The target is a polyketide cyclase from Flavobacteriaceae.

Target sequence: MKTLAKIALFFLPLIGLAQNPDKTFEVSILLETSPENAWNAITDFSNFNTWDTNVVAVKCPEDVRNNQICQMISNTGDIIEVELVERIENQSYTIRYKLSSGNFYVKRSLDNKDQLRFTETAWFTGISKKTFEKYKGDNYASLMKNRIQSFKSYLEKDFGK

Starting nanobody, numbered sequentially along the chain: QVQLQESGGGLVQAGDSLRLSCTTSGSISRILAVGWFRQAPGEEREFGASIFDDGDTFYADSVKGRFTISRDNAKNTVYLQMNSLKAEDTAVYYCAAIDKSSTSSFRRKKYWGQGTQVTVSS

In silico complex, binder last:
Amino acid sequence: MKTLAKIALFFLPLIGLAQNPDKTFEVSILLETSPENAWNAITDFSNFNTWDTNVVAVKCPEDVRNNQICQMISNTGDIIEVELVERIENQSYTIRYKLSSGNFYVKRSLDNKDQLRFTETAWFTGISKKTFEKYKGDNYASLMKNRIQSFKSYLEKDFGK
Amino acid sequence: QVQLQESGGGLVQAGDSLRLSCTTSGSISRILAVGWFRQAPGEEREFGASIFDDGDTFYADSVKGRFTISRDNAKNTVYLQMNSLKAEDTAVYYCAAIDKSSTSSFRRKKYWGQGTQVTVSS
């Protein structure tokens, strides 16, 4: 008697990749910590000011979940709305900034295959690169690189200890 | 829609204290936060401190420990208590009311006061 095994195919979403490379930024870094410690650090929104020099504070609802909005207070005193649009526990989350005619997304993801890799992917839709630069400046790729290095230093020296 | 009036500026000596006031009127329910900003001659306007409608306060590093922002809801007035003033605190101080609504994540309308001069002589 032949038993047919049903194979359930789980389609994992392509992590961190936007469709248009001209409108996408990506940086990765290896972390020397446990996956749990890394996840706790990248979701510790109220303490983002300890490693991101552009952040004074983040105000979130008590139970921030998908489609909840946090308020980020920038170092210029601006109050910037940030929506959590996707969260996959211990894997990734994506935040969205609404633009006048488009969106800007940042995805933060962890991959622990050989070594723990933290990837930050950012992309914009519905606007030109010139218009994006009005919001984020013309050096955003460099800002991402500096930010992810600062995060690694914070995580490995201070967080979770 | 929202009107702001600053008061309390003046000429003081280094080490003195001053309290600035910002009285708001009009569509007060539209206000998410009130902030104090300052602009020294030849410089861009910089953030000093803010207080949110829920009472949370935030400060720029340059003023932490010396300045305190507070609110009297009965008077619709936000205060900036400035202690241990230094010559580099000399500026026009502006309050701004920050609107709850926005057309994008990065764009909130601010309603500005006329400014009040603070001069700290050494």

All structures and outcomes here are computed, so each verdict comes from a prediction rather than an experiment.

The first variant makes F58Y in the binder's CDR2, where the phenylalanine rests against target strand residues A57, K59 and I73. The mutation is computed to be favorable, and this variant becomes the working design. Tyrosine touches the same residues and its hydroxyl finds no evident partner, so the contacts leave the gain unexplained.

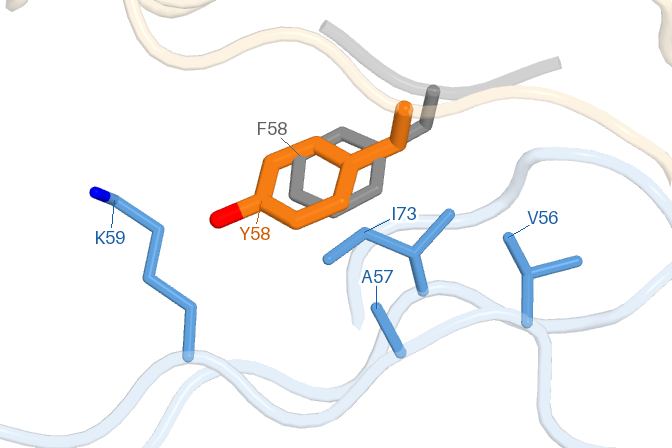
F58Y beside target V56, A57, K59 and I73, with the old side chain gray, the new one orange and target residues blue. Dashes in these pictures mark polar contacts in a single prediction; the text goes by what most predictions agree on, which may be fewer bonds.

D54G replaces a CDR2 aspartate that forms a salt bridge with target K59. The modelled interaction gets weaker, and D54 stays. Glycine makes no lasting contact, and although binder Y58 reaches target V56, framework residues F37 and F47 lose packing. The missing charge pair is the likeliest cause.

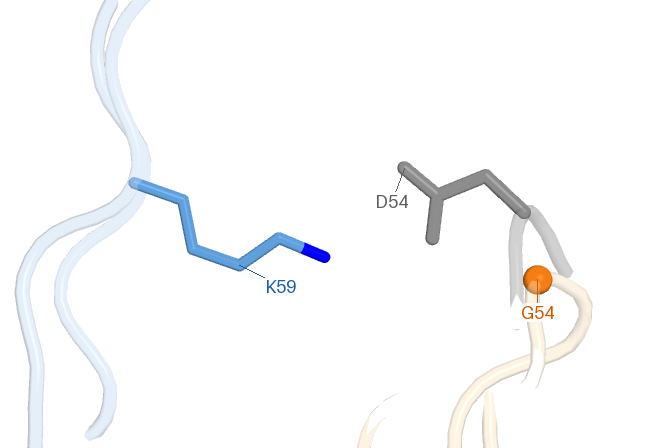
D54G with target K59.

S101R changes a CDR3 serine that has no consistent contact with the target. The prediction is essentially unchanged, and the mutation is set aside. Arginine finds no partner either, which probably explains the tolerance.

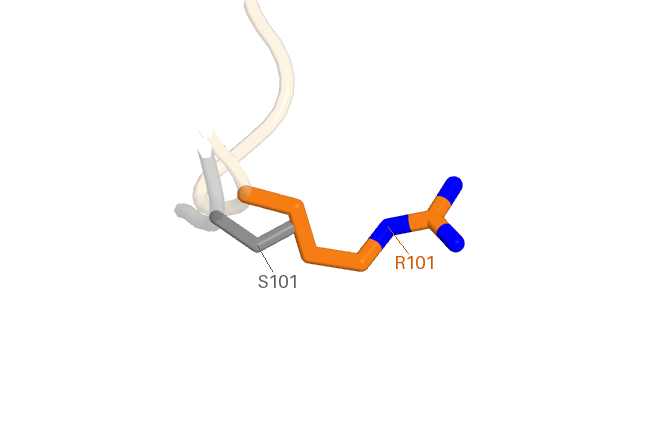
S101R, with no target residue near enough to draw.

In CDR1, A33K puts lysine in place of an alanine that just grazes target I79. This is predicted to destabilize the complex severely, so alanine is retained. The binder can no longer be placed reliably; a long, charged side chain presumably fits poorly beside that hydrophobic residue.

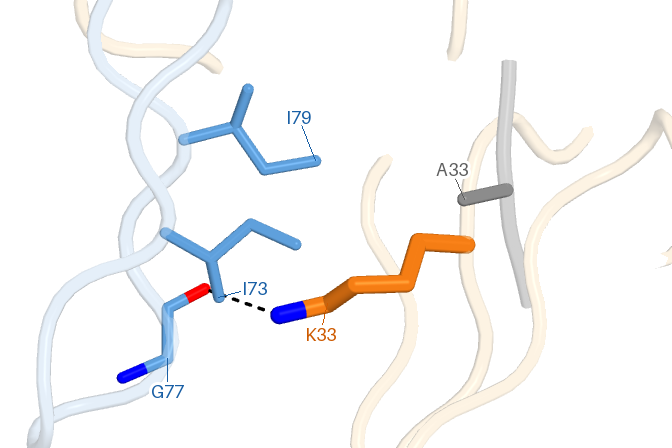
A33K with target I73, G77 and I79.

The next variant combines L32V, Y58Q and R108K. In CDR1, L32 leans on target I79; Y58 covers target A57, K59 and I73; and R108 in CDR3 lies against target I79 while forming a salt bridge with E81. The combination underperforms badly in silico and is dropped. There is no dependable pose to inspect. Each replacement could thin the packing, but their effects cannot be separated here.

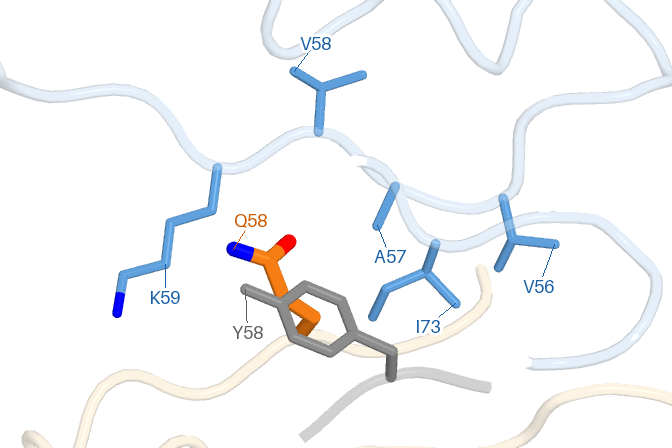
Y58Q with target V56, A57, V58, K59 and I73.

I98V trims a methyl group from a CDR3 residue that sits against target I79. The modelled interaction gets much weaker, and isoleucine stays. Valine still touches I79, but contacts shift elsewhere. Binder F47 leaves target T76, S104 leaves target L99, and S105 loses its backbone hydrogen bond to target E81. New links from binder F106 to the target's K98 backbone and from R107 to target D78 do not compensate. Isoleucine's extra bulk may help seat the whole loop.

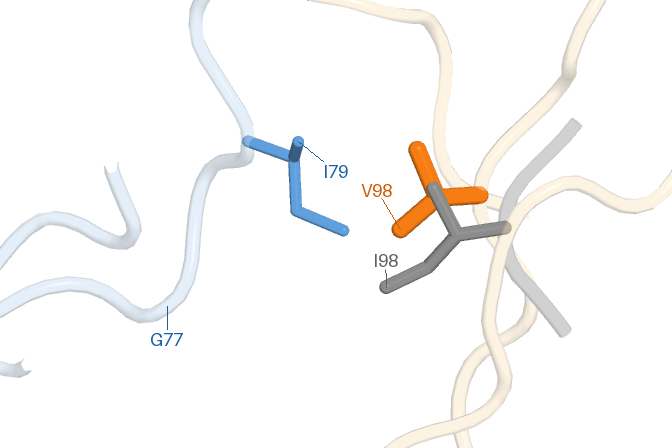
I98V with target G77 and I79.

F52V removes a CDR2 ring that spans target K59, I73 and I79. It is computed to be strongly unfavorable and is not kept. Valine only brushes I79. Binder F106 gains target F104, but Y58 loses target K59, I98 loses target I79, and S105 gives up its backbone bond to target E81. The ring seems to support packing well beyond its own site.

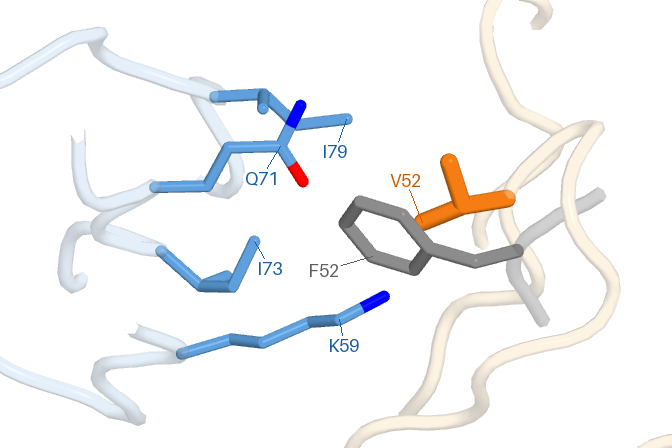
F52V with target K59, Q71, I73 and I79.

S104D alters a CDR3 serine lying against target loop residue L99. The mutation is predicted to stabilize the complex and joins F58Y in the working design. Aspartate keeps the L99 contact and also reaches Y135 on a target helix, touching it and forming a hydrogen bond. A carboxylate is a good acceptor for a tyrosine hydroxyl, which plausibly accounts for the gain.

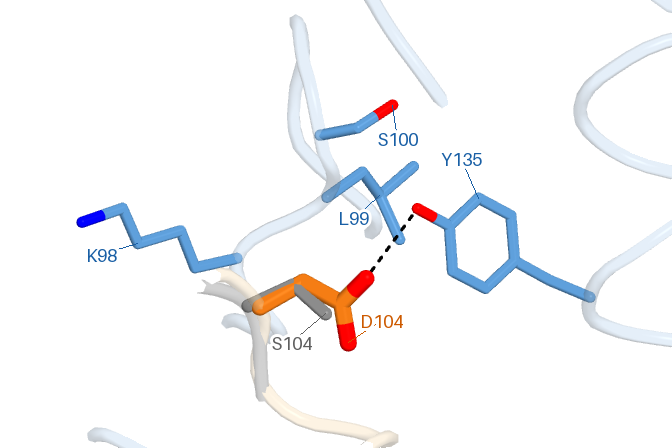
S104D with target K98, L99, S100 and Y135.

F52P puts proline in place of the phenylalanine covering target K59, I73 and I79. This variant underperforms in silico, so F52 remains. Proline holds only I79. Binder D104 and R108 gain hydrogen bonds to the target backbone, but Y58 again loses target K59 and S105 its backbone pairing with target E81. Like valine, proline appears too small to span this surface.

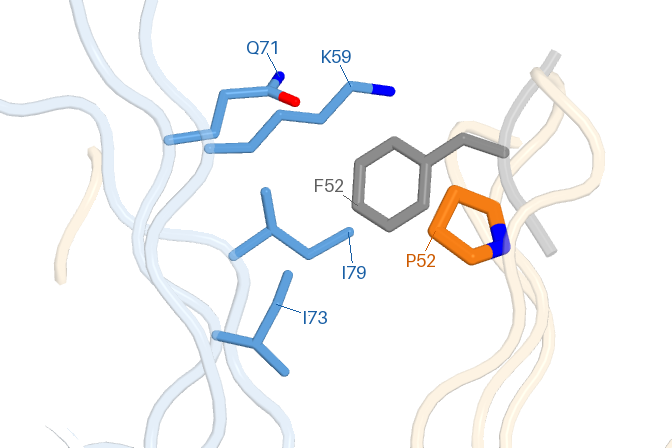
F52P with target K59, Q71, I73 and I79.

D56W, S105R and F106I come together. D56 in CDR2 pairs with target K59. In CDR3, S105 makes backbone hydrogen bonds with target E81 and K98 and touches Y97, while F106 nestles among target I80, Y97, L99, Y135 and K136. The set is computed to be unfavorable and is discarded. W56 touches K59 without a salt bridge, R105 keeps the backbone pairing and adds a salt bridge to E81, and I106 no longer reaches K136. Framework F47 also leaves target T76 and G77. The losses may outweigh the new charge pair, though no single mutation can be blamed.

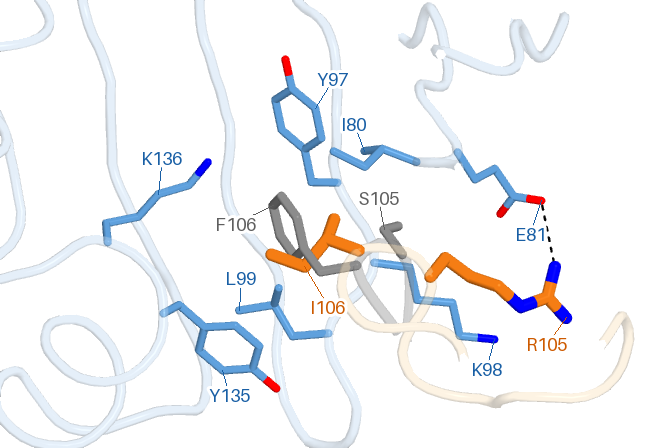
S105R and F106I with target I80, E81, Y97, K98, L99, Y135 and K136.

S105G strips the side chain from the serine bonded to target E81 and K98. The modelled interaction is about as strong as before, and the working design keeps serine. Glycine loses those bonds and merely skims target K98, L99 and Y135, while binder D104 lets go of L99 and its hydrogen bond to Y135. Binder R107, however, now forms a salt bridge with target D78 and touches I80, so the loop may have found a comparable arrangement.

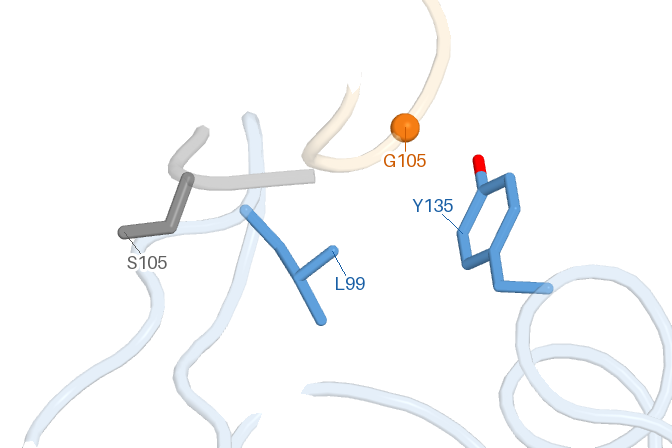
S105G with target L99 and Y135, the old binder laid onto the new pose.

S105E places a carboxylate at the same position, where serine contacts target E81, Y97 and K98. It is predicted to destabilize the complex and is rejected. Glutamate lies instead against target L99 and Y135 and hydrogen-bonds to the target's S100 and S101. Binder D104 loses L99, and F106 loses Y97. Its size, or repulsion from E81, may push it out of the serine's site.

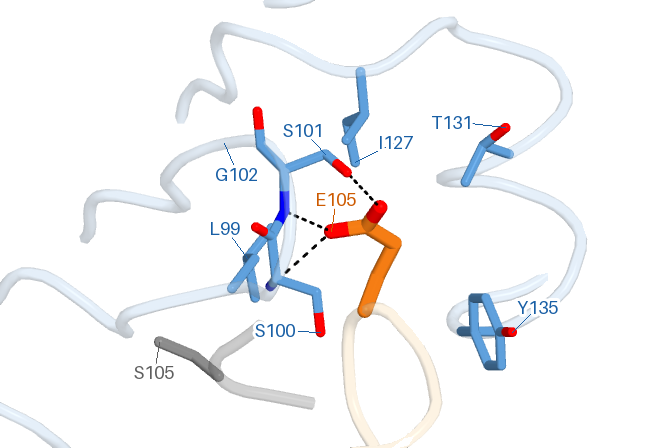
S105E with target residues including L99, S100, S101 and Y135, the old binder laid onto the new pose.

T103L changes a CDR3 threonine in glancing contact with target K98 and L99. The effect is computed to be neutral, and the mutation is not carried forward. Leucine has no persistent contact, suggesting that this side chain contributes little directly.

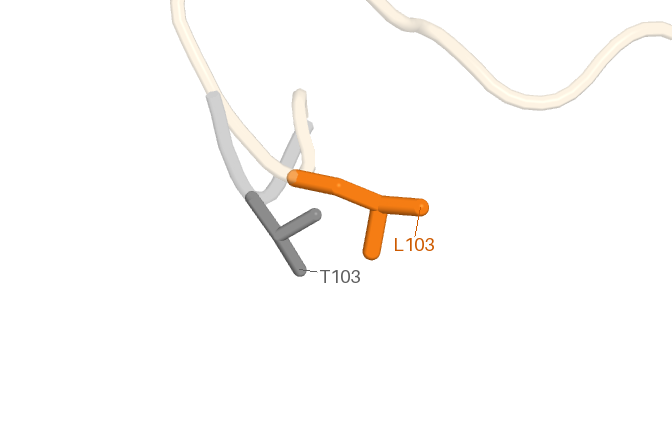
T103L, with no target residue close enough to show.

Another variant joins L32I, F52Y and D54K. Binder L32 touches target I79, F52 bridges target K59, I73 and I79, and D54 pairs with K59. Together they are predicted to destabilize the complex greatly, and none is kept. No trustworthy pose emerges. Lysine facing K59 could turn attraction into repulsion, but the added hydroxyl or altered branching might also matter.

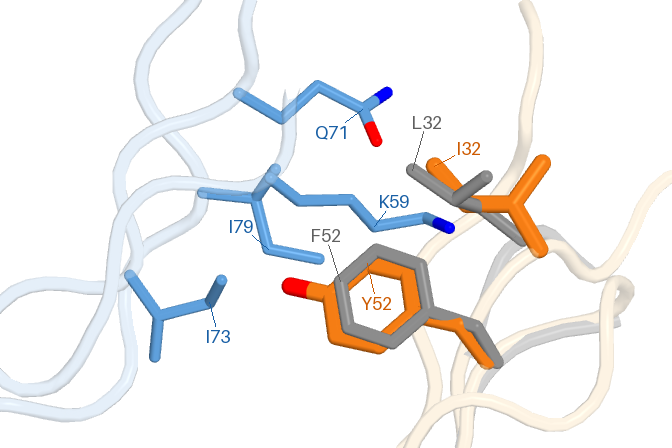
F52Y and L32I with target K59, Q71, I73 and I79, the variant laid onto the earlier design's pose.

With S105I, a branched hydrophobic residue replaces the serine paired with the backbone of target E81 and K98. The variant underperforms by a wide margin in silico, so serine stays. Its placement is too uncertain to read contacts from. Since glycine is tolerated and glutamate is disfavored, bulk close to the backbone is a reasonable suspect.

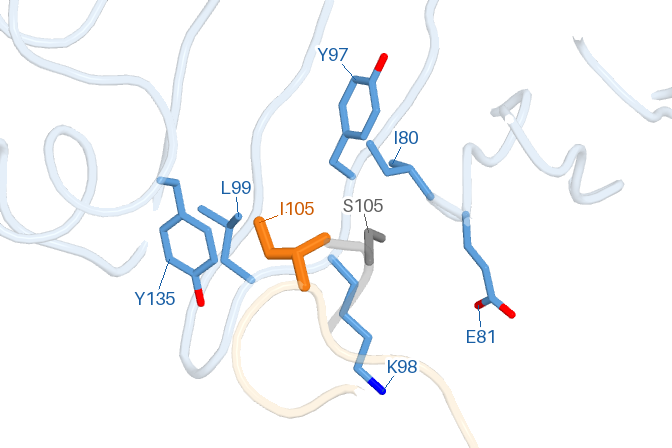
S105I with target I80, E81, Y97, K98, L99 and Y135, the variant laid onto the earlier design's pose.

D54E, D56R and D104S alter the CDR2 aspartates paired with target K59 and the CDR3 aspartate bonded to target Y135. The modelled interaction gets far weaker, leaving the working design as it is. No reliable pose results. D104S undoes an earlier gain and arginine may repel K59, but each mutation's share is unknown.

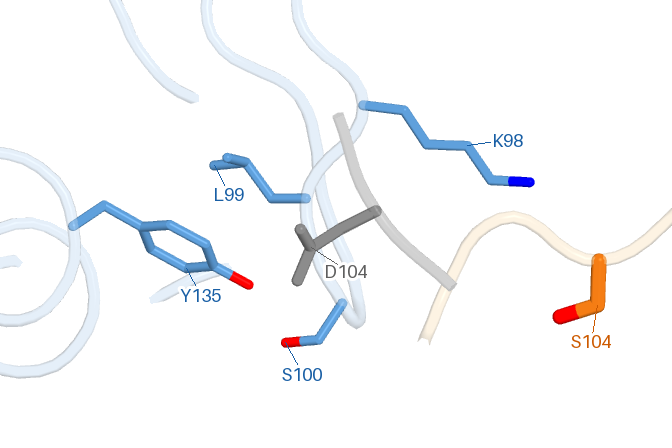
D104S with target K98, L99, S100 and Y135, the variant laid onto the earlier design's pose.

Y58Q now appears alone, replacing the ring over target A57, K59 and I73. It is computed to be highly unfavorable, and tyrosine is retained. The binder again has no well-defined position. Phenylalanine and tyrosine both serve here, so a broad aromatic face is probably what glutamine lacks. This mutation could by itself explain the result of the earlier combination containing it.

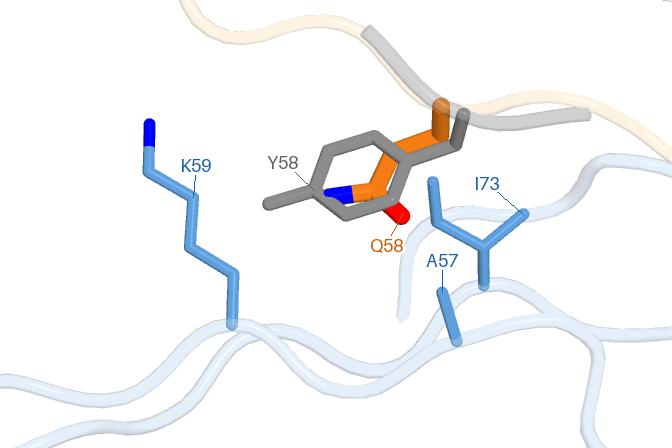
Y58Q with target A57, K59 and I73.

I28T in CDR1 is combined with S101R and T103V in CDR3. Binder I28 and S101 have no regular target contact, and T103 only grazes target K98 and L99. The variant outperforms the working design in silico, and all three mutations are kept. None of the new side chains steadily touches the target, although binder R108 gains a hydrogen bond to the backbone of target I79. An indirect effect on loop shape is possible, but the contacts do not settle it. S101R alone is neutral in an earlier design, and the other two are not isolated.

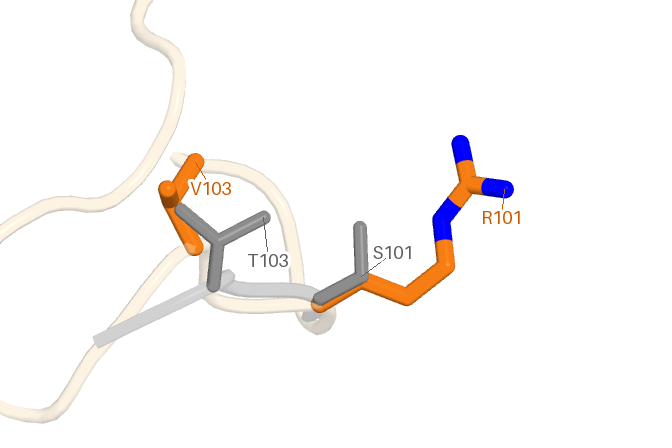
T103V and S101R, with no target residue within drawing range.

The best design overall carries I28T, F58Y, S101R, T103V and S104D. It far outperforms the starting nanobody in silico, and its interface is predicted with confidence.

Final sequence: QVQLQESGGGLVQAGDSLRLSCTTSGSTSRILAVGWFRQAPGEEREFGASIFDDGDTYYADSVKGRFTISRDNAKNTVYLQMNSLKAEDTAVYYCAAIDKRSVDSFRRKKYWGQGTQVTVSS

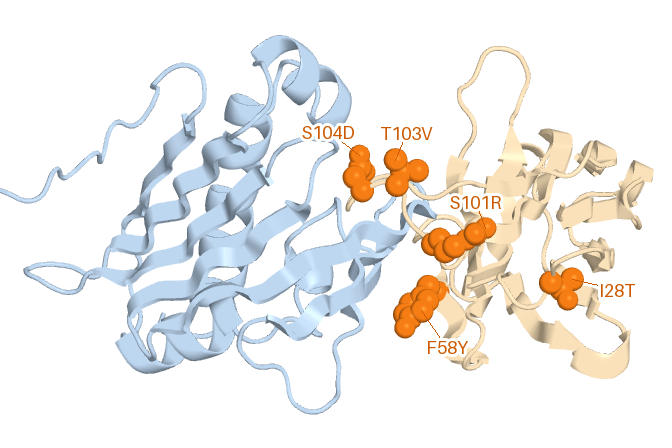
The final complex, with the target pale blue, the binder pale orange and side chains that differ from the start as orange spheres.

The predictions favor a binder that covers the target's strand surface around A57, I73 and I79 with well-fitted hydrophobic side chains: phenylalanine at 52, an aromatic ring at 58, preferably tyrosine, and isoleucine at 98. Binder L32 adds to this patch, with framework F37 and F47 alongside at target G77. Complementary charges surround it, with binder D54 and D56 facing target K59, R108 facing target E81, and K110 facing target D78.

In CDR3, the favored arrangement has aspartate at 104 to hydrogen-bond with target Y135, a small residue at 105, where serine pairs with the target backbone, and F106 tucked among target I80, Y97, L99 and Y135. Binder positions 28, 101 and 103 leave room for variation. The predictions argue against shrinking 52 or 98, losing the ring at 58, removing the negative charge near target K59, placing a long charged residue at 33, or adding bulk at 105.